# Shaping a nanobody interface against an ArsR family regulator

The target, an ArsR family transcriptional regulator from Streptomycetaceae: MSQEVLERLREASVPVFGNRYRAELMLALASADGRGVCLGDLAVARQVQASVYHAPMRALVEAGLARKLPRTVGERRRWYRRSDDDALWQCLADLLSRLAQAPVPMRVG

The starting nanobody (VHH): EVQLVESGGGLVQPGGSLRLSCAASGFFLRLHSMSWVRQAPGKGLEWVATIEPFSGDTDYVDSVQGRFTISRDNAKKSLYLQMNSLRAEDTAVYYCARHKGDLFGPPGGIDKRGQGTLVTVSS

In silico complex, binder last:
């Protein structure tokens, strides 16, 4: 059920954002609290290799929509947070939620 | 800071209706599984209703099915519980709660809860 929504989002993410994984990555940033998003943990939850998130996260950081958090001593994992522009992120969260709810085209075989 | 604040509780006669509200701040309400839970005097916490992100699918404990409706309004950053056909057994403190867990997985345990609003159903 939720995996069906995730796959529909991935399909929409290509034409809308140019990357199969960008929409779900932005949703993860939007839903994250304090610590933000760890790409490795996200990849495990989404059953993909973490490498699929590297380019789209780098693009979000370059665009100023996300930032890489400083590493604490002993922490090997890389953490990212959404930017502090709450109004922008409210718009993005609404857009991404609507894309996740978009009807899937009927296929006739 | 994540905060949930319930309101709308009060005294109502059996058969009456109330609408509970929960103001959410510090997170995007639409992206989380949300529940109402309640605690009757001298009892433990009981799950009442859940609404899921995206689909908006809802689920209810059997004792309230058909009488209560959970809903959300993202523009107002609010979660609601419409309670109809109230009974004395619905008397409780009602809490708005957020679930942890992955957006696309099943809801996890409650990671945030408000302070509650008292509903008393009495003649």

The site was largely helical. In the binder's CDR1, Phe28 lay against target Ala30, Arg82, Trp89, Gln90 and Ala93. Target Leu27 gathered binder Leu31 from CDR1, Phe54 from CDR2, and Leu103 and Phe104 from CDR3. Binder Arg98 and Asp102 formed salt bridges with target Asp33 and Arg46, respectively. Numbering is sequential along each chain and follows no antibody scheme.

All structures and outcomes were computed rather than measured, with each change judged from a model's assessment of the predicted interface. Each step began from the best design so far, called the template.

## The aromatic contacts and their neighbours

Step 1 changed Phe28 to Lys and Asp102 to Tyr, and predicted affinity fell sharply. The variant could not be placed reliably on the target. Removing a well-packed ring and a salt-bridging carboxylate together was a plausible cause.

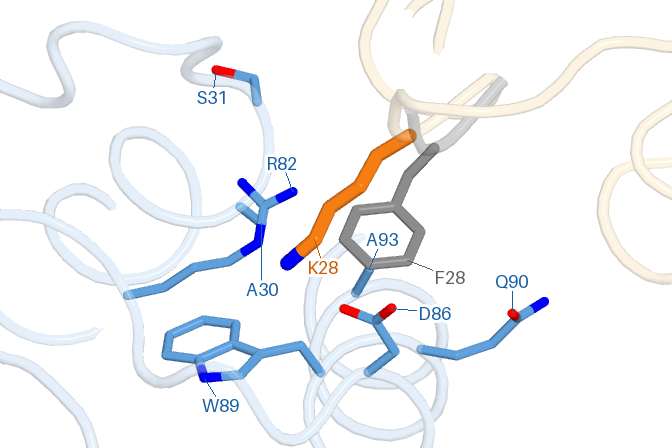
Phe28 to Lys, overlaid on the template's pose near target Ala30, Arg82 and Trp89, with the old side chain gray, the new one orange and target residues blue. Throughout, dashed lines are the polar contacts of just the one model drawn; the discussion ignores those that don't recur across predictions.

Step 2 combined His32 to Asn in CDR1 with Asp102 to Asn and Leu103 to Lys. Predicted binding was greatly reduced, and the binding mode became uncertain. His32 had touched target Ser31, while Leu103 had covered target Leu27 and Ser31. A charge probably suited that patch poorly, and neutral Asn102 could not form a salt bridge.

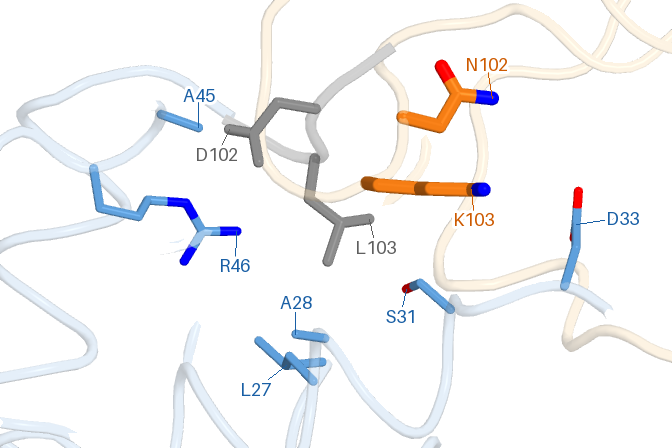
Leu103 to Lys and Asp102 to Asn, with target Leu27, Ser31, Ala45 and Arg46.

In step 3, Arg30 to His, Arg98 to Lys and Leu103 to Ile left predicted binding essentially unchanged, so the template stayed. In CDR1, His30 traded packing on target Ser97 for hydrogen bonds to target Asp94 and the Ala93 backbone. Lys98 lost the salt bridge, while Ile103 kept leucine's contacts. Gains and losses may have cancelled.

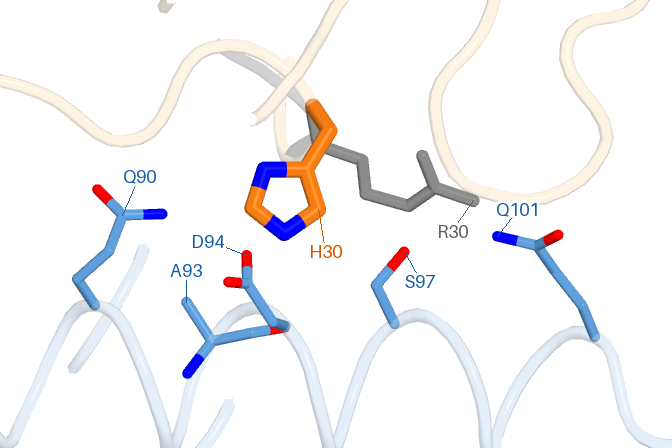
Arg30 to His beside target Ala93, Asp94 and Ser97.

Phe28 to Trp with Phe104 to Tyr, in step 4's successor position, is considered below after the pair tried first: step 4 changed Phe54 to Ile and Phe104 to Met, which was predicted to be strongly deleterious. No dependable complex emerged. Phe54 had rested on target Leu27, Ser97 and Ala100, and Phe104 on a patch including target Val5, Leu6, Leu9 and Leu27. Both replacements were hydrophobic, suggesting that shape also mattered.

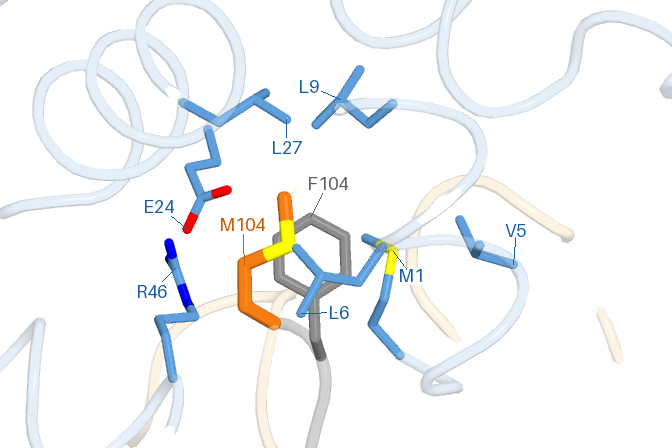
Phe104 to Met among target Val5, Leu6, Leu9 and Leu27.

With Phe28 to Trp and Phe104 to Tyr, the step 5 variant was predicted to bind more weakly. Trp28 kept the old contacts and added a hydrogen bond to target Gln90. Tyr104, however, only grazed target Ala45, and binder Leu103 lost its packing. The added hydroxyl may have been unwelcome in the nonpolar patch.

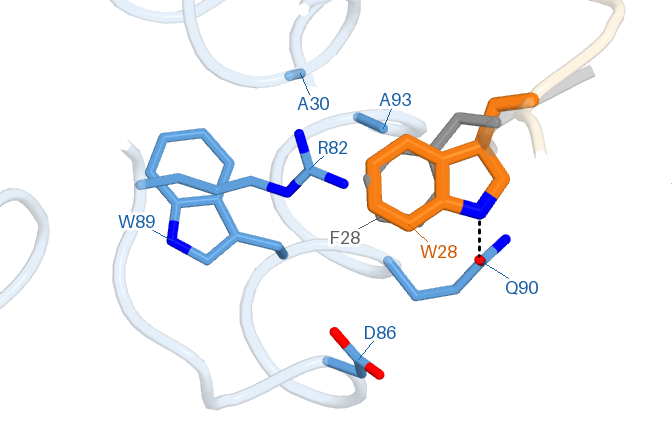
Phe28 to Trp against target Arg82, Trp89 and Gln90.

Step 6 paired Phe28 to Ile with Arg98 to Lys, and predicted affinity fell. Ile28 no longer reached target Gln90, and Lys98 only brushed target Asp33. New polar contacts, including a salt bridge from framework Lys77 to target Asp86, apparently did not make up for the shorter side chains.

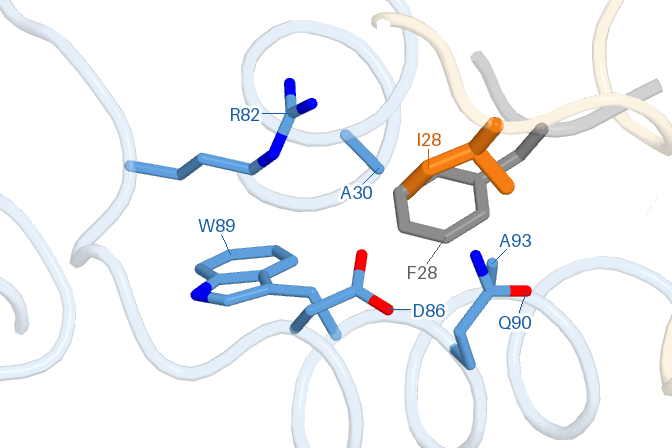
Phe28 to Ile with target Ala30, Trp89 and Gln90.

Step 7 introduced Phe28 to Tyr, His32 to Thr and Asp102 to Trp, a combination expected to hurt badly. Contacts in CDR1 and the salt bridge to target Arg46 were altered at once. Without a trustworthy structure, the loss could not be apportioned.

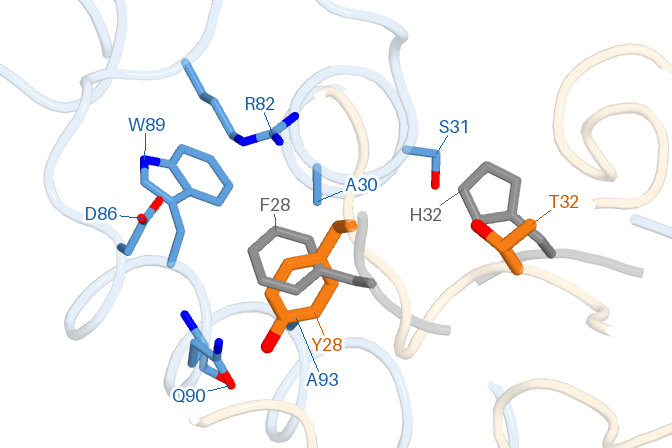
Phe28 to Tyr and His32 to Thr near target Ser31, Arg82 and Trp89.

In step 8, Phe28 to Ile and Phe104 to Trp reduced predicted binding. Ile28 lost target Arg82 and Gln90. Trp104 lay against target Leu6, Ala45 and Arg46 but left Val5, Leu9 and Leu27, perhaps because the larger ring could not sit as deeply.

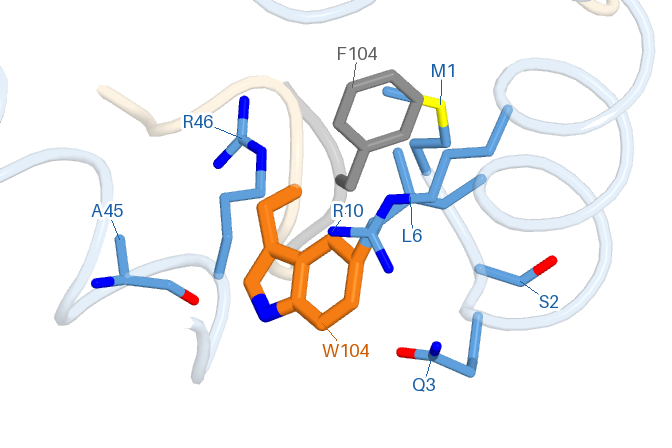
Phe104 to Trp beside target Leu6, Ala45 and Arg46.

## CDR1 and the target's amino terminus

Step 9 changed Arg30 to Asn and His32 to Phe. Predicted affinity rose, and this became the template. Where arginine had simply leaned on target Ser97, Asn30 hydrogen-bonded to it and to target Asp94. Phe32 kept the packing on target Ser31. A short amide seemed to suit this polar helix face, although either replacement could have supplied the gain.

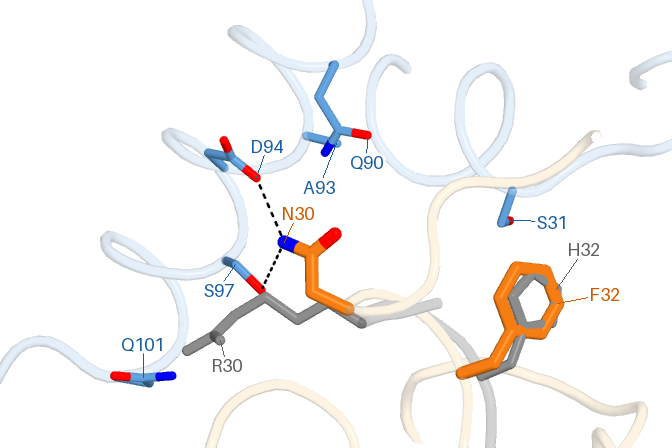
Arg30 to Asn and His32 to Phe with target Ser31, Asp94 and Ser97.

Phe32 to Tyr and Asp102 to Tyr, in step 10, were predicted to be highly deleterious. Tyr32 exchanged packing for a hydrogen bond to the target Ser31 backbone. Asp102 had no stable partner in this template, whereas Tyr102 engaged target Met1. Binder Phe54 lost target Leu27, and binder Phe104 lost target Leu6 and Arg46, so the new contacts may have displaced useful packing.

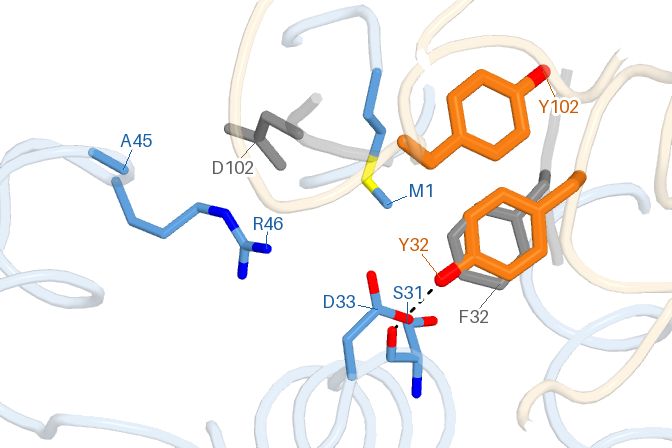
Asp102 to Tyr and Phe32 to Tyr near target Met1, Ser31 and Arg46.

Step 11 combined Ser55 to His, in CDR2, with Asp102 to Tyr, and predicted binding was reduced. His55 made fuller contact with target Gln101 than serine had. Tyr102 again met target Met1, and binder Phe104 lost the same contacts as before, suggesting that the tyrosine rearranged CDR3.

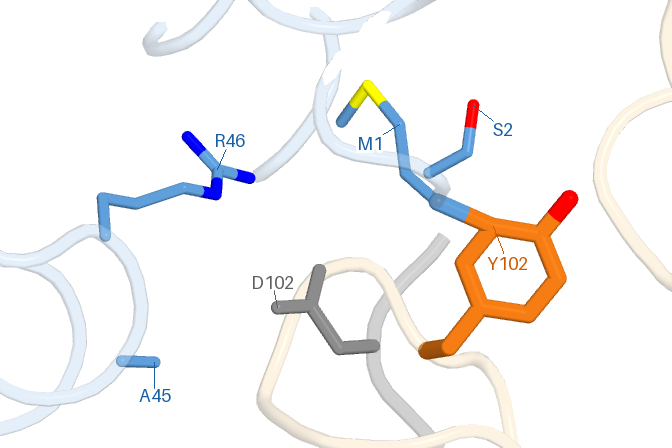
Asp102 to Tyr with target Met1, Ser2, Ala45 and Arg46.

After Phe28 to Thr and Phe32 to Gln in step 12, predicted affinity fell steeply. Thr28 hydrogen-bonded to target Arg82 and the Ala30 backbone, and Gln32 to the target Ser31 backbone. Such bonds compete with water and were probably a poor exchange for aromatic packing.

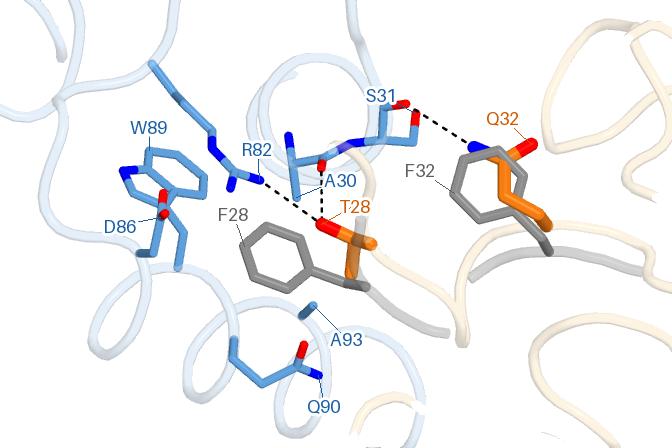
Phe28 to Thr and Phe32 to Gln beside target Ala30, Ser31 and Arg82.

The step 13 variant, carrying Phe28 to Ile and Phe104 to Asn, was predicted to bind more weakly. Ile28 again covered less of its site, and polar Asn104 left the hydrophobic patch for target Met1. Binder Leu31 also lost target Leu27, pointing to a general loss of nonpolar contact.

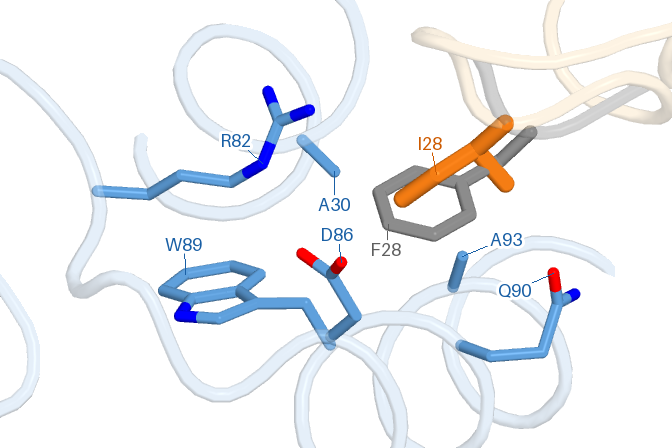
Phe28 to Ile among target Ala30, Trp89 and Ala93.

## CDR2, CDR3 and the interface rim

Step 14 brought Pro53 to Lys in CDR2 and Gly101 to Ser in CDR3. Predicted binding improved, and both were carried forward. Neither old residue had a stable target contact, and of the new pair only Ser101 grazed target Ser31. The effect was probably indirect, through loop shape. Binder Asp102 gained a hydrogen bond to the target Met1 backbone, and the binder Leu103 backbone gained one to target Arg46. Binder Phe104 again lost target Leu6 and Arg46, so that loss alone was unlikely to explain steps 10 and 11.

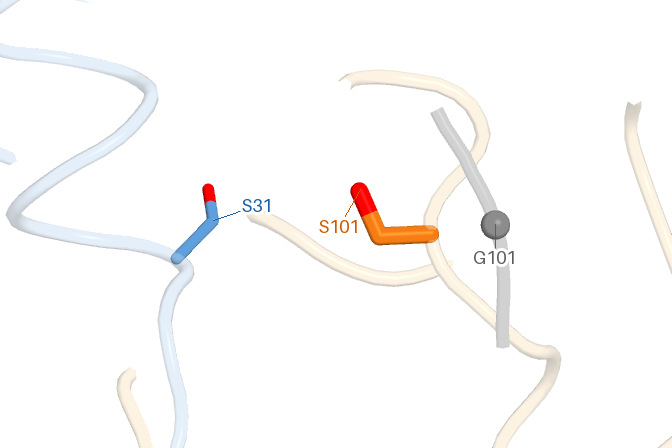
Gly101 to Ser next to target Ser31.

In step 15, Phe28 to Ser and Phe54 to Trp greatly reduced predicted binding. Trp54 kept its predecessor's contacts and added packing on target Gln101, but Ser28 only skimmed the site that phenylalanine had filled. The recently gained CDR3 hydrogen bonds also vanished. The small serine was the likelier cause, though it was not tested alone.

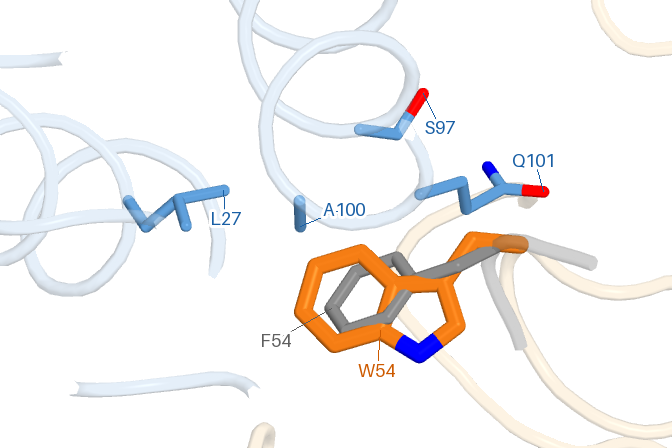
Phe54 to Trp against target Leu27, Ser97, Ala100 and Gln101.

Step 16, Ser55 to Ala with Leu103 to Tyr, was expected to hurt. Ala55 settled against target Gln101. Tyr103 touched target Leu27 and Ser31 but gave up Met1 and the hydrogen bond to Arg46, while binder Asp102 lost its bond to target Met1. The bulkier ring may have shifted the loop.

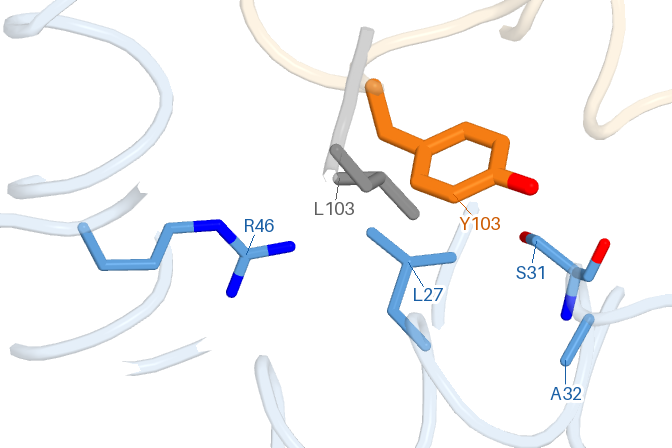
Leu103 to Tyr near target Leu27, Ser31 and Arg46, with the template overlaid on the new pose.

Step 17 combined Asn30 to Arg, Lys100 to Arg and Ser101 to Gly, and predicted affinity fell markedly. Arg30 replaced a hydrogen bond to target Asp94 with a salt bridge but approached the target's own positively charged Arg98. In CDR3, Arg100 and Gly101 made no lasting contact, and the hydrogen bonds gained in step 14 disappeared. Repulsion and a looser loop may both have contributed.

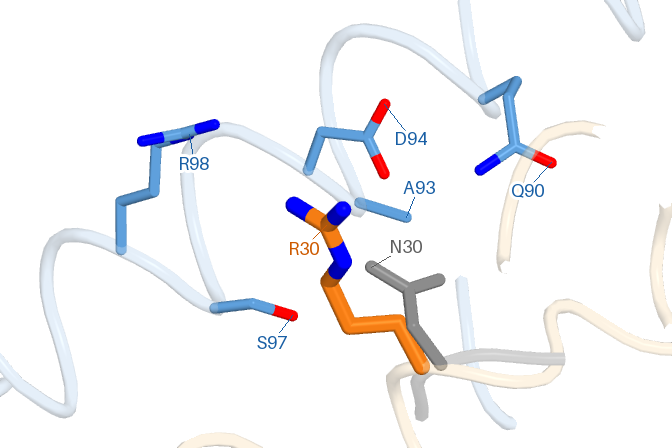
Asn30 to Arg with target Asp94, Ser97 and Arg98.

Step 18 changed one residue in each CDR: Ser33 to Asp, Asp57 to Ser and Pro107 to Ala. The variant was predicted to bind more tightly and became the template. None of these positions held a target contact before or after. Binder Phe104 gained packing on target Ser31, but the contacts otherwise left the improvement unexplained.

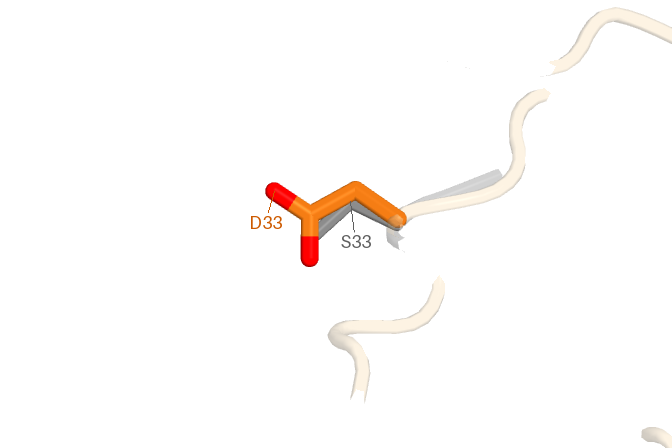
Binder Ser33 to Asp, with no target residue close enough to be drawn.

## The whole interface

The step 18 design was the best overall, with predicted binding far improved over the start. It carried the replacements from steps 9, 14 and 18.

Its sequence: EVQLVESGGGLVQPGGSLRLSCAASGFFLNLFDMSWVRQAPGKGLEWVATIEKFSGSTDYVDSVQGRFTISRDNAKKSLYLQMNSLRAEDTAVYYCARHKSDLFGPAGGIDKRGQGTLVTVSS

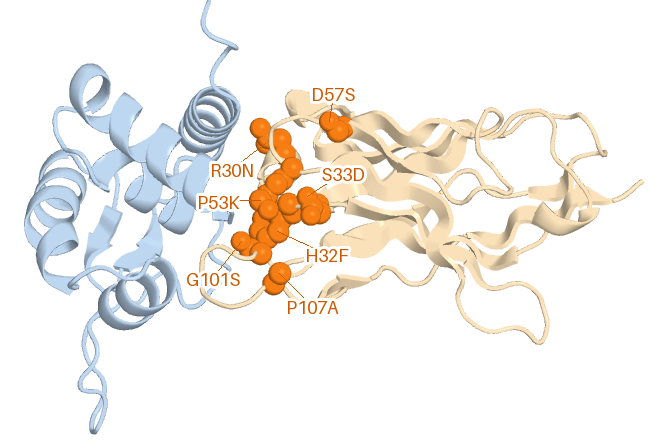
The final complex, with the target pale blue, the binder pale orange and side chains that differ from the start as orange spheres.

Because replacements always came in groups, preferences at single positions remained inferences. The predictions favored phenylalanine at binder position 28, against target Trp89 and its neighbours, and at 54, against target Leu27, Ser97 and Ala100. They also favored Phe104, although its partners shifted to target Ala28, Ser31, Ala32 and Leu42. Every variant that replaced one of these rings, even with another aromatic, was predicted to bind more weakly. Aliphatic side chains at binder positions 31 and 103 completed the cover over target Leu27.

Around this core, the predictions favored binder Asn30 facing target Gln90 and Asp94, binder Phe32 on target Ser31, and binder Asp102 at target Met1. Binder Lys77 and Arg98 supplied salt bridges to target Asp86 and Asp33. The predictions disfavored combinations with Asn, Thr, Gln or Tyr at binder position 32, bulky rings at 102, or Lys or Tyr at 103. Overall, they favored preserving the hydrophobic core and adjusting the loop residues around it.